Fitting a minibinder to transcription elongation factor GreA

How can a small helical protein cover an oily patch whose rim is crowded with charges? Burying nonpolar side chains is generally favorable, but taking water away from a charged group is costly unless it finds a partner. This site on transcription elongation factor GreA, from a Planctomycetota bacterium, presents both kinds of chemistry. All structures and outcomes here are computed, with binding judged from modelled interfaces and never measured at the bench.

The target, possibly one domain of the protein: MSSIPVTAEGKRKLQGELDELQARVPFISKAIADAREKGDLRENAEYHAAREEMSMINARIQDLKSKLSRAVVVDESQIDHDRVAFGAKIKLEDLKDKSIEDWHLVGEGEDDPLENKILTSSPMGTVLIGRKVGETIVVDAPVGKLKFKIKAIAY

The starting binder: SPRGVLWLVKYLDELVQGKERGDYGAYSPEKFDELIERLKERILRFIEESEEEDEDDEIIYDRLRSV

Here is the predicted structure of the unmutated complex.
């Protein structure tokens, strides 16, 4: 996968997290060195905790660097507004009870499922991409198959 | 009860399956675990605030307990 669609704000959020994590590395490095000077490393909980934190932070740093190097800010003028695409706001009708759900497909760094913002590239987003108003989608969930009809698409 | 929470349940399921593969997506492990707990709380609160029993509630409770 050679590029990751983002907004300018989404890219700034990813960069901000990377900068924050990178700033923590020297302090964790010092904590490891200080704990090492205390002696018996086998039973040094302080040392082992600092090593674990460094490992987790380095993994996240590597992931963020990879995503940022592939990030491409989406040109909204190129989107077919008759279909679900990056940035779409979608009204879905649950076919069982006719309730309406509002979703927003967003880019990396901007997802927040508690605010109904889901990644365009997520499994749920992928089912929606390319669909038109009036189409029915099926989503497999723990409670069974969920069926929705696309009622509206807005940008 | 309204079915509006079922999207959150599906999203939670996707997060959990990803974590089982070591995929935290766009989240740090700390933020990922925090999101899981917030989603569980939101789903449970939605069910508890509904005054109607729903056939899906037991399935949802069982899922929340397992994650």
């Amino acid at each position: 996968m050679s590029s990751i669609p983002v907004t300018a704000e989404g890219k700034r959020k990813l960069q901000g997290e990377l900068d924050e994590l990178q700033a923590r590395v020297p302090f964790i490095s010092k904590a490891i060195a200080d704990a090492r000077e205390k002696g018996d490393l086998r039973e040094n909980a302080e040392y082992h905790a600092a090593r674990e934190e460094m490992s987790m932070i380095n993994a996240r740093i590597q992931d963020l660097k990879s995503k940022l190097s592939r990030a491409v800010v989406v040109d909204e003028s190129q989107i077919d507004h008759d279909r679900v695409a990056f940035g779409a706001k979608i009204k879905l009708e649950d076919l069982k009870d006719k309730s309406i759900e509002d979703w927003h497909l967003v880019g990396e760094g901007e997802d927040d499922p508690l605010e109904n913002k889901i990644l365009t590239s997520s499994p749920m987003g992928t089912v929606l991409i390319g669909r038109k108003v009036g189409e029915t989608i099926v989503v497999d969930a723990p409670v069974g198959k969920l069926k929705f009809k696309i009622k509206a698409i807005a940008y | 009860s309204p079915r509006g929470v079922l999207w959150l349940v599906k999203y939670l399921d996707e997060l959990v399956q990803g974590k089982e593969r070591g995929d935290y997506g766009a989240y740090s492990p700390e933020k990922f675990d925090e999101l899981i707990e917030r989603l569980k709380e939101r789903i449970l609160r939605f069910i508890e605030e509904s005054e109607e029993e729903d056939e899906d509630d037991e399935i949802i409770y069982d899922r929340l307990r397992s994650v």

The binder's first helix lies across target Trp103, Met124 and Pro142. Its second meets target Pro113 and Leu114, and its third rests on target Val143. Each trial alters the running best and is compared with it, and only a variant that ranks higher is carried forward.

What happens when the starting binder receives Asp13Gln and Arg63Phe? Predicted binding is improved, and this variant becomes the running best. Gln13 lies against target Pro142, as the aspartate does, while Phe63 reaches the same proline from a position where arginine has no lasting contact. An aromatic ring suits a proline's nonpolar face, and removing nearby charge may also help, but the trial cannot separate the two.

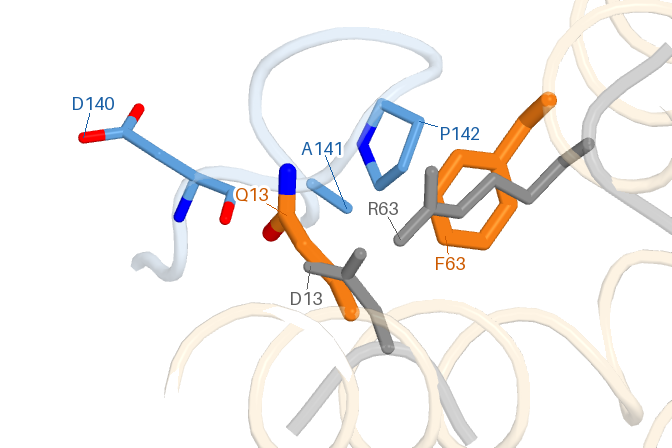
Asp13Gln and Arg63Phe beside target Asp140, Ala141 and Pro142, with old side chains gray, new ones orange and target residues blue. In every panel, a dashed line is a polar contact in that particular model; some don't hold up in repeat predictions, and the text doesn't count them.

Does Arg3Lys, in the binder's opening loop, make a difference? Predicted binding is unchanged, so Arg3 stays. The arginine forms a salt bridge with target Asp94 but also sits near the like charge of target Lys96, whereas lysine only grazes this region. Attraction and repulsion may roughly cancel, leaving little to lose.

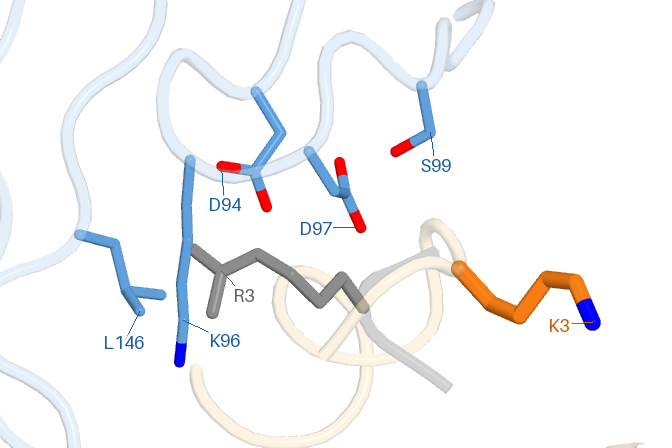
Arg3Lys near target Asp94, Lys96, Asp97 and Ser99.

How does the binder fare with Val9Arg and Ile60Leu? Predicted affinity is far lower, and both are dropped. In the running best, Val9 of the first helix touches target Pro142, and Ile60 of the third touches target Val143. The variant cannot be placed reliably, so it offers no contacts to interpret, though a long, positive side chain may be a poor match for this nonpolar loop.

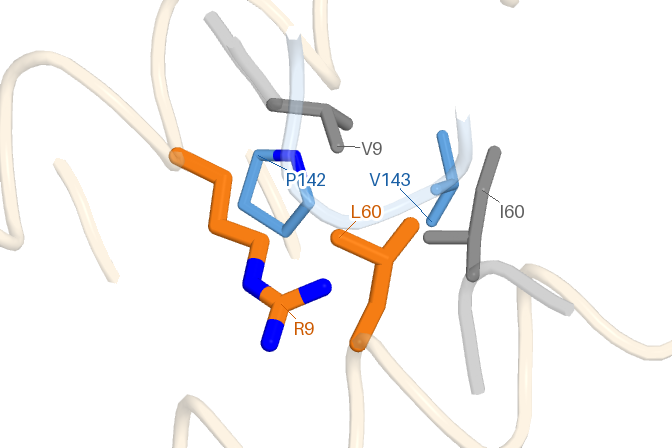
Val9Arg and Ile60Leu with target Pro142 and Val143.

What does Ile60Leu do alone? The design ranks about the same, and Ile60 is retained. Both isomers rest against target Val143, so the position of the branch seems unimportant. By elimination, Val9Arg is the likely source of the previous trial's large drop.

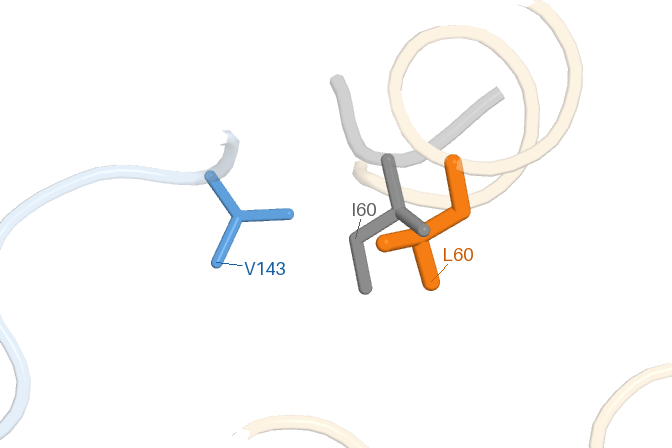
Ile60Leu next to target Val143.

In the second helix, what follows from Arg38Ile? There is no real change in predicted binding, and the running best stands. Either side chain leans on target Leu114, which suggests that arginine uses its hydrocarbon stem here and that its charge is dispensable. A new hydrogen bond from binder Ser1 to target Ser99 brings no evident benefit.

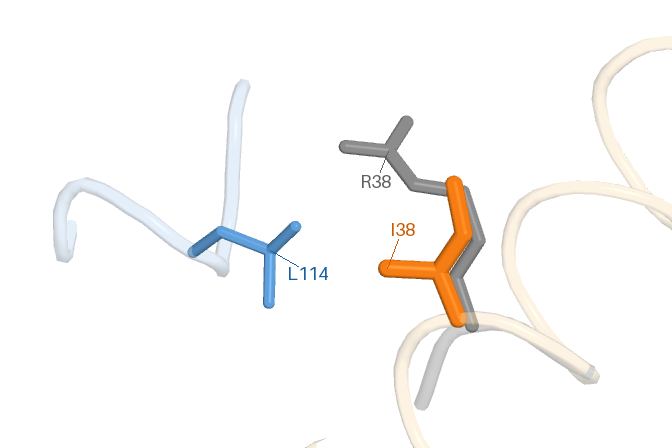
Arg38Ile next to target Leu114.

What is the effect of Gly18Arg, late in the first helix? It is predicted to improve binding greatly and is carried forward. Glycine makes no steady contact, whereas arginine reaches target Asp111 in an acidic loop and forms a salt bridge. Binder Tyr11 also gains a hydrogen bond to that aspartate, while binder Leu39 lets go of target Leu114. The new charge pair is the most plausible cause of the gain.

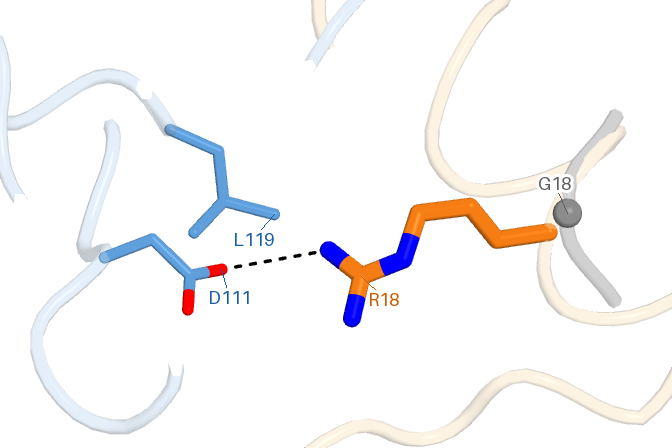
Gly18Arg with target Asp111 and Leu119, the old binder laid onto the new pose.

What if two charges are reversed, with Arg3Asp and Glu14Lys? The variant ranks far lower and is set aside. No trustworthy pose emerges, so only the old contacts can guide us: Arg3 pairs with target Asp94, and Glu14 lies against target Pro123 and Met124, hydrogen bonding to the methionine's backbone. Aspartate could repel target Asp94, and lysine cannot accept a hydrogen bond as glutamate does. Either could contribute.

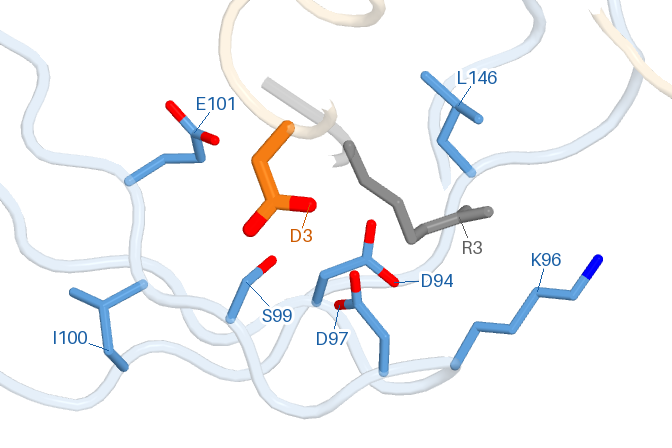
Arg3Asp near target Asp94, Lys96 and Asp97, the variant laid onto the earlier design's pose.

How does Arg42Lys, in the second helix, compare? Predicted affinity is higher, so Lys42 joins the running best. The local contacts do not explain this, since arginine packs against target Leu114 and lysine hardly reaches it. The benefit may be indirect: binder Tyr11 trades its hydrogen bond to target Asp111 for bonds to the backbone of target Asp112 and Lys117.

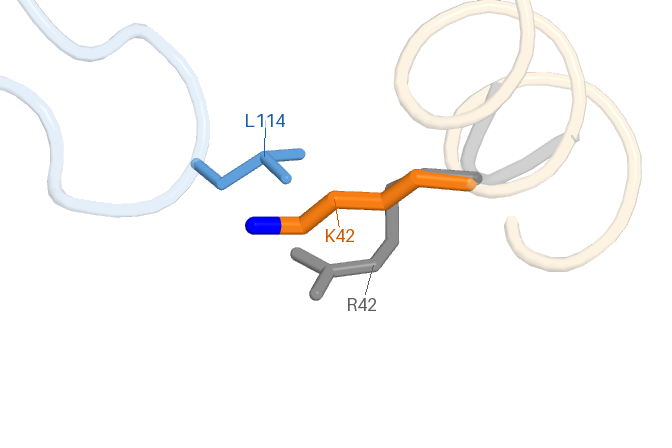
Arg42Lys beside target Leu114.

What comes of pairing Tyr11Met with Tyr24Asp? Predicted binding is reduced, and neither is kept. Met11 keeps nonpolar contact with target Pro113, Ile118 and Met124 and adds Trp103, but lacks tyrosine's hydrogen bonds to the target backbone. In the binder's loop, Tyr24 lies on target Arg60, while Asp24 merely brushes target Asp63 and Lys67. Binder Asp23 also loses its salt bridge to that lysine. Losses at either position could be responsible.

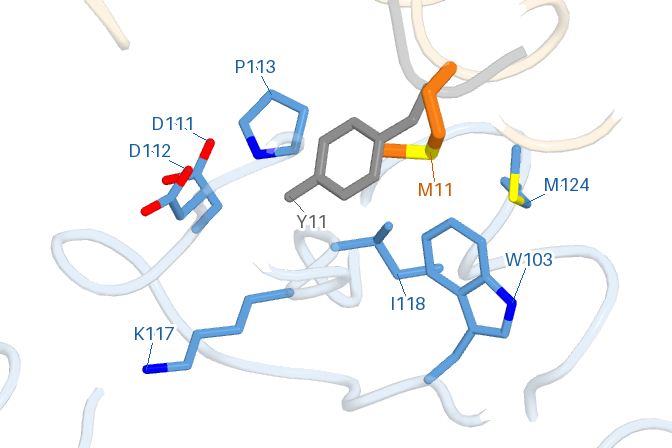
Tyr11Met among target Trp103, Pro113, Ile118 and Met124.

Where does the design rank with Leu8Tyr and Gln13Phe in the first helix? It ranks lower, leaving the running best in place. Leu8 scarcely meets the target, whereas Tyr8 touches target Trp103 and hydrogen bonds to target Asn116. Phe13, like glutamine, sits on target Pro142. However, binder Trp7 and Tyr11 lose hydrogen bonds to target Glu101 and Asp112, respectively, so the added bulk may unsettle its neighbors.

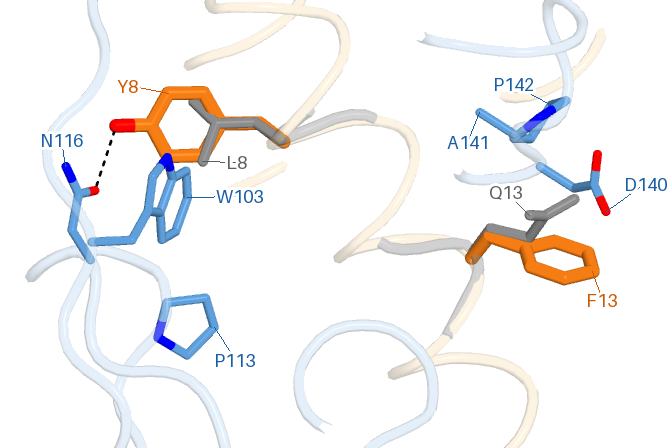
Leu8Tyr and Gln13Phe with target Trp103, Asn116 and Pro142.

What does the mutation Val9Ala bring? It is predicted to impair binding, so Val9 remains. Alanine still touches target Pro142 but offers less surface, and binder Tyr11 loses its hydrogen bonds to the backbone of target Asp112 and Lys117. A somewhat larger side chain at position 9 may help to seat the helix.

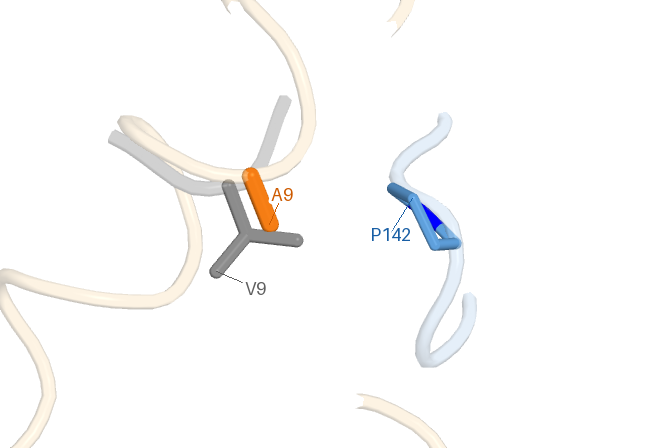
Val9Ala next to target Pro142.

How do Tyr11Val and Phe46Arg perform together? Predicted binding is improved, and both are adopted. Val11 gives up tyrosine's hydrogen bonds and settles among target Trp103, Pro113, Ile118 and Met124. In the second helix, Arg46 forms a salt bridge with target Glu101, where phenylalanine has no stable contact, while binder Arg3 loses its bridge to target Asp94. Since Met11 has the same partners in a lower-ranking variant, it is tempting to credit Arg46, but neither mutation is tested alone.

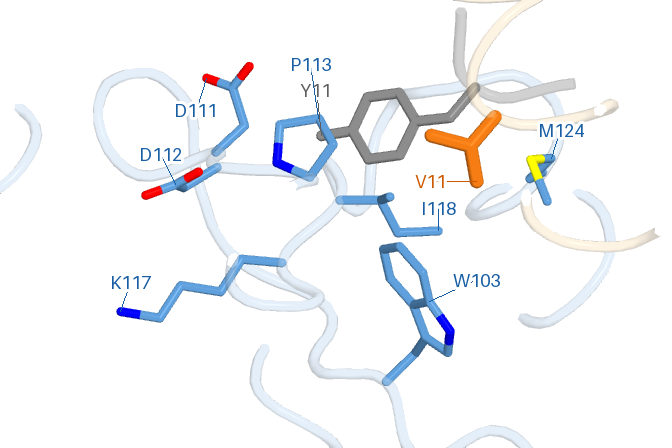
Tyr11Val among target Trp103, Pro113, Ile118 and Met124.

What happens with Glu14Lys by itself? Predicted affinity is much lower, and Glu14 stays. Lysine loses the hydrogen bond to the backbone of target Met124 and only skims target Pro123. The disturbance spreads, as binder Val11 leaves target Pro113 and Ile118 and binder Arg18 parts from target Asp111. Glutamate probably anchors the helix by accepting a bond from a backbone NH, and its loss could suffice to explain the result of the earlier double reversal.

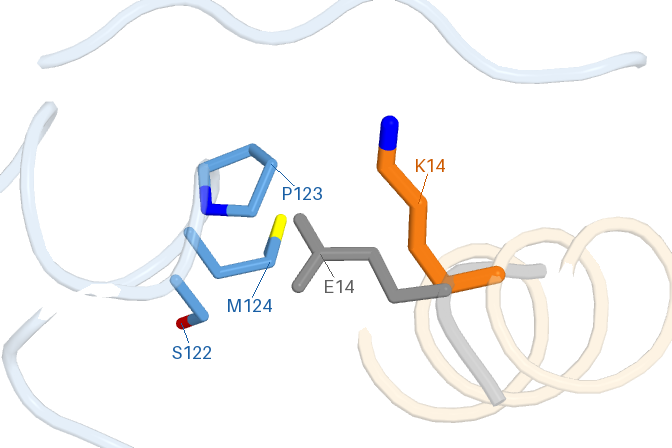
Glu14Lys beside target Ser122, Pro123 and Met124.

What results from Trp7Ile combined with Tyr27Arg? The variant ranks higher and becomes the running best. Ile7 covers less of the target than tryptophan but still meets Trp103, Met124 and Phe148 there. In the binder's loop, Arg27 keeps tyrosine's hydrogen bond to the backbone of target Asp111, adds a salt bridge to that residue, and bonds through its own backbone to target Arg60. Better charge pairing is a plausible reason, although each mutation's share is unknown.

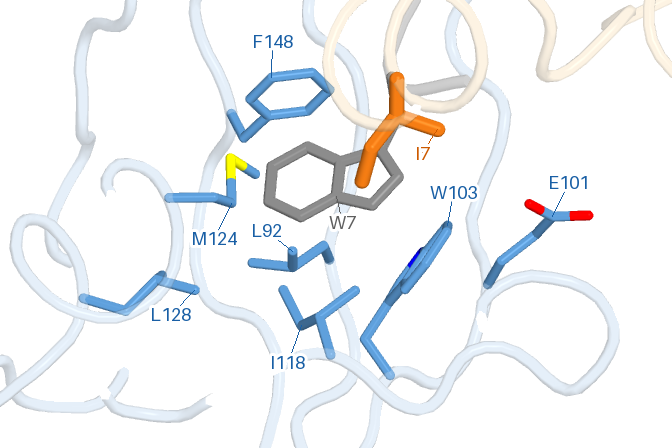
Trp7Ile among target Leu92, Trp103, Met124 and Phe148.

How does the design respond to Gln13Lys and Ala26Asn? The pair is predicted to impair binding and is discarded. Lys13 largely gives up glutamine's contact with target Pro142. Ala26 nestles against Lys13 and Leu14 of a target helix, whereas Asn26 instead hydrogen bonds to the backbone of target Gly109. Lost packing at either position may outweigh the new bond.

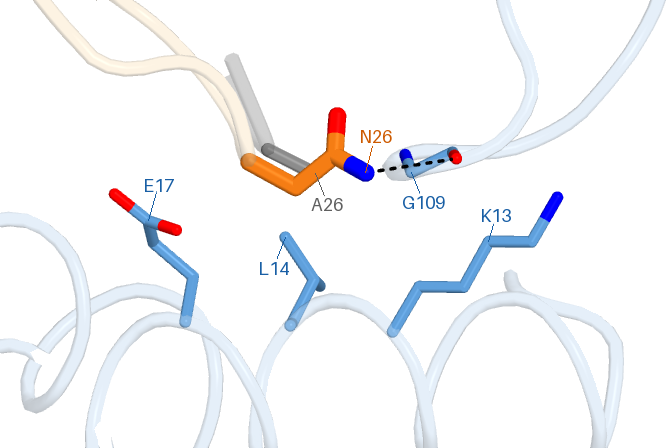
Ala26Asn near target Lys13, Leu14, Glu17 and Gly109.

Does Val9Glu shift the ranking? Predicted binding is essentially unchanged, and valine is kept. Glutamate preserves the contact with target Pro142 and both touches target Val143 and bonds to its backbone, while binder Ile60 loses contact with that residue. Glutamate's methylene groups may supply packing that alanine cannot, with the other changes balancing out.

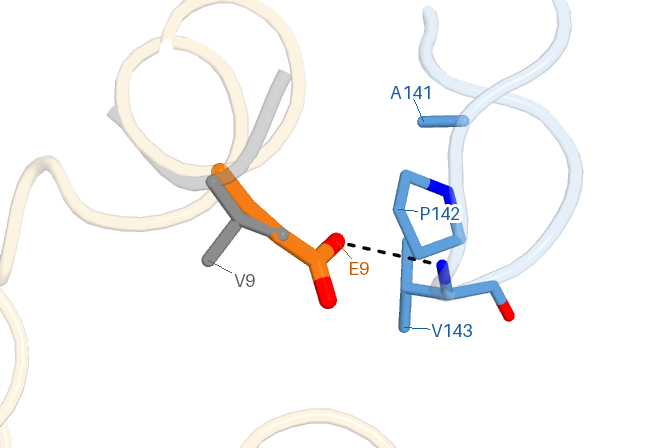
Val9Glu beside target Ala141, Pro142 and Val143.

What about Ile59Val, in the third helix? Predicted affinity is about the same, so Ile59 remains. Both side chains rest on target Val143, suggesting that isoleucine's extra carbon adds little.

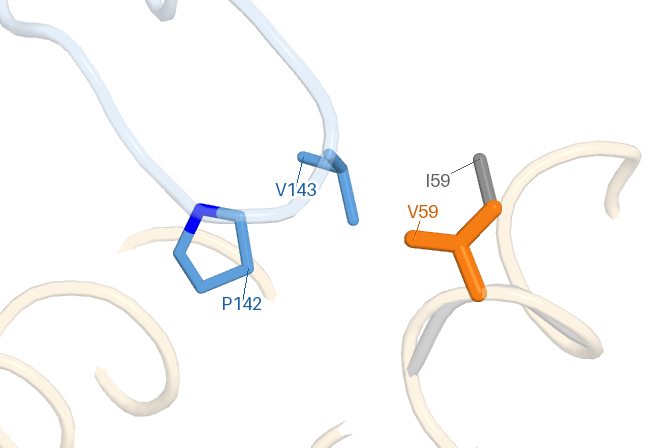
Ile59Val with target Pro142 and Val143.

The overall best is therefore the design reached with Trp7Ile and Tyr27Arg, which also carries Tyr11Val, Asp13Gln, Gly18Arg, Arg42Lys, Phe46Arg and Arg63Phe. It ranks far higher than the start, and its interface is predicted with confidence.

Its sequence: SPRGVLILVKVLQELVQRKERGDYGARSPEKFDELIERLKEKILRRIEESEEEDEDDEIIYDFLRSV

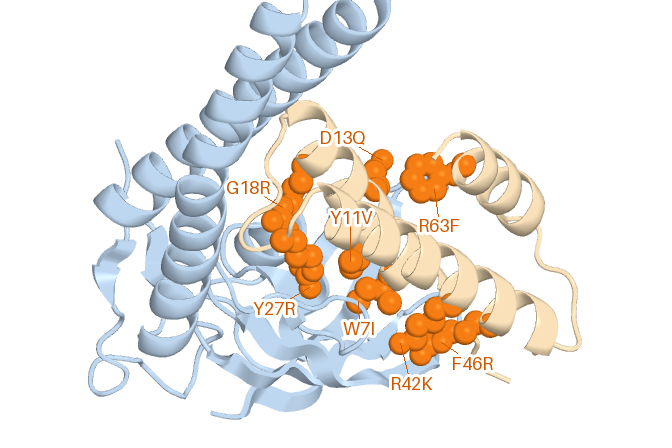
The whole final complex, with the target pale blue, the binder pale orange and side chains that differ from the start as orange spheres.

For this target, the predictions favor a nonpolar center held by well-placed polar groups. Compact aliphatic residues at binder positions 7 and 11 suffice for the patch around target Trp103, Ile118 and Met124. Binder Val9, Gln13 and Phe63 cover target Pro142, while branched nonpolar residues at 59 and 60 meet target Val143 with some latitude. Glutamate at binder position 14, bonded to the target backbone, and arginine at 18, paired with target Asp111, have the strongest individual support. Lysine is preferred to arginine at 42, for unclear reasons. Arginines at 27 and 46 complement target Asp111 and Glu101, though their support comes only from paired mutations.

The predictions disfavor lysine at binder position 14, and alanine or probably arginine at 9. They also count against Tyr11Met with Tyr24Asp, Leu8Tyr with Gln13Phe, and Gln13Lys with Ala26Asn, each of which gains new contacts while giving up existing ones.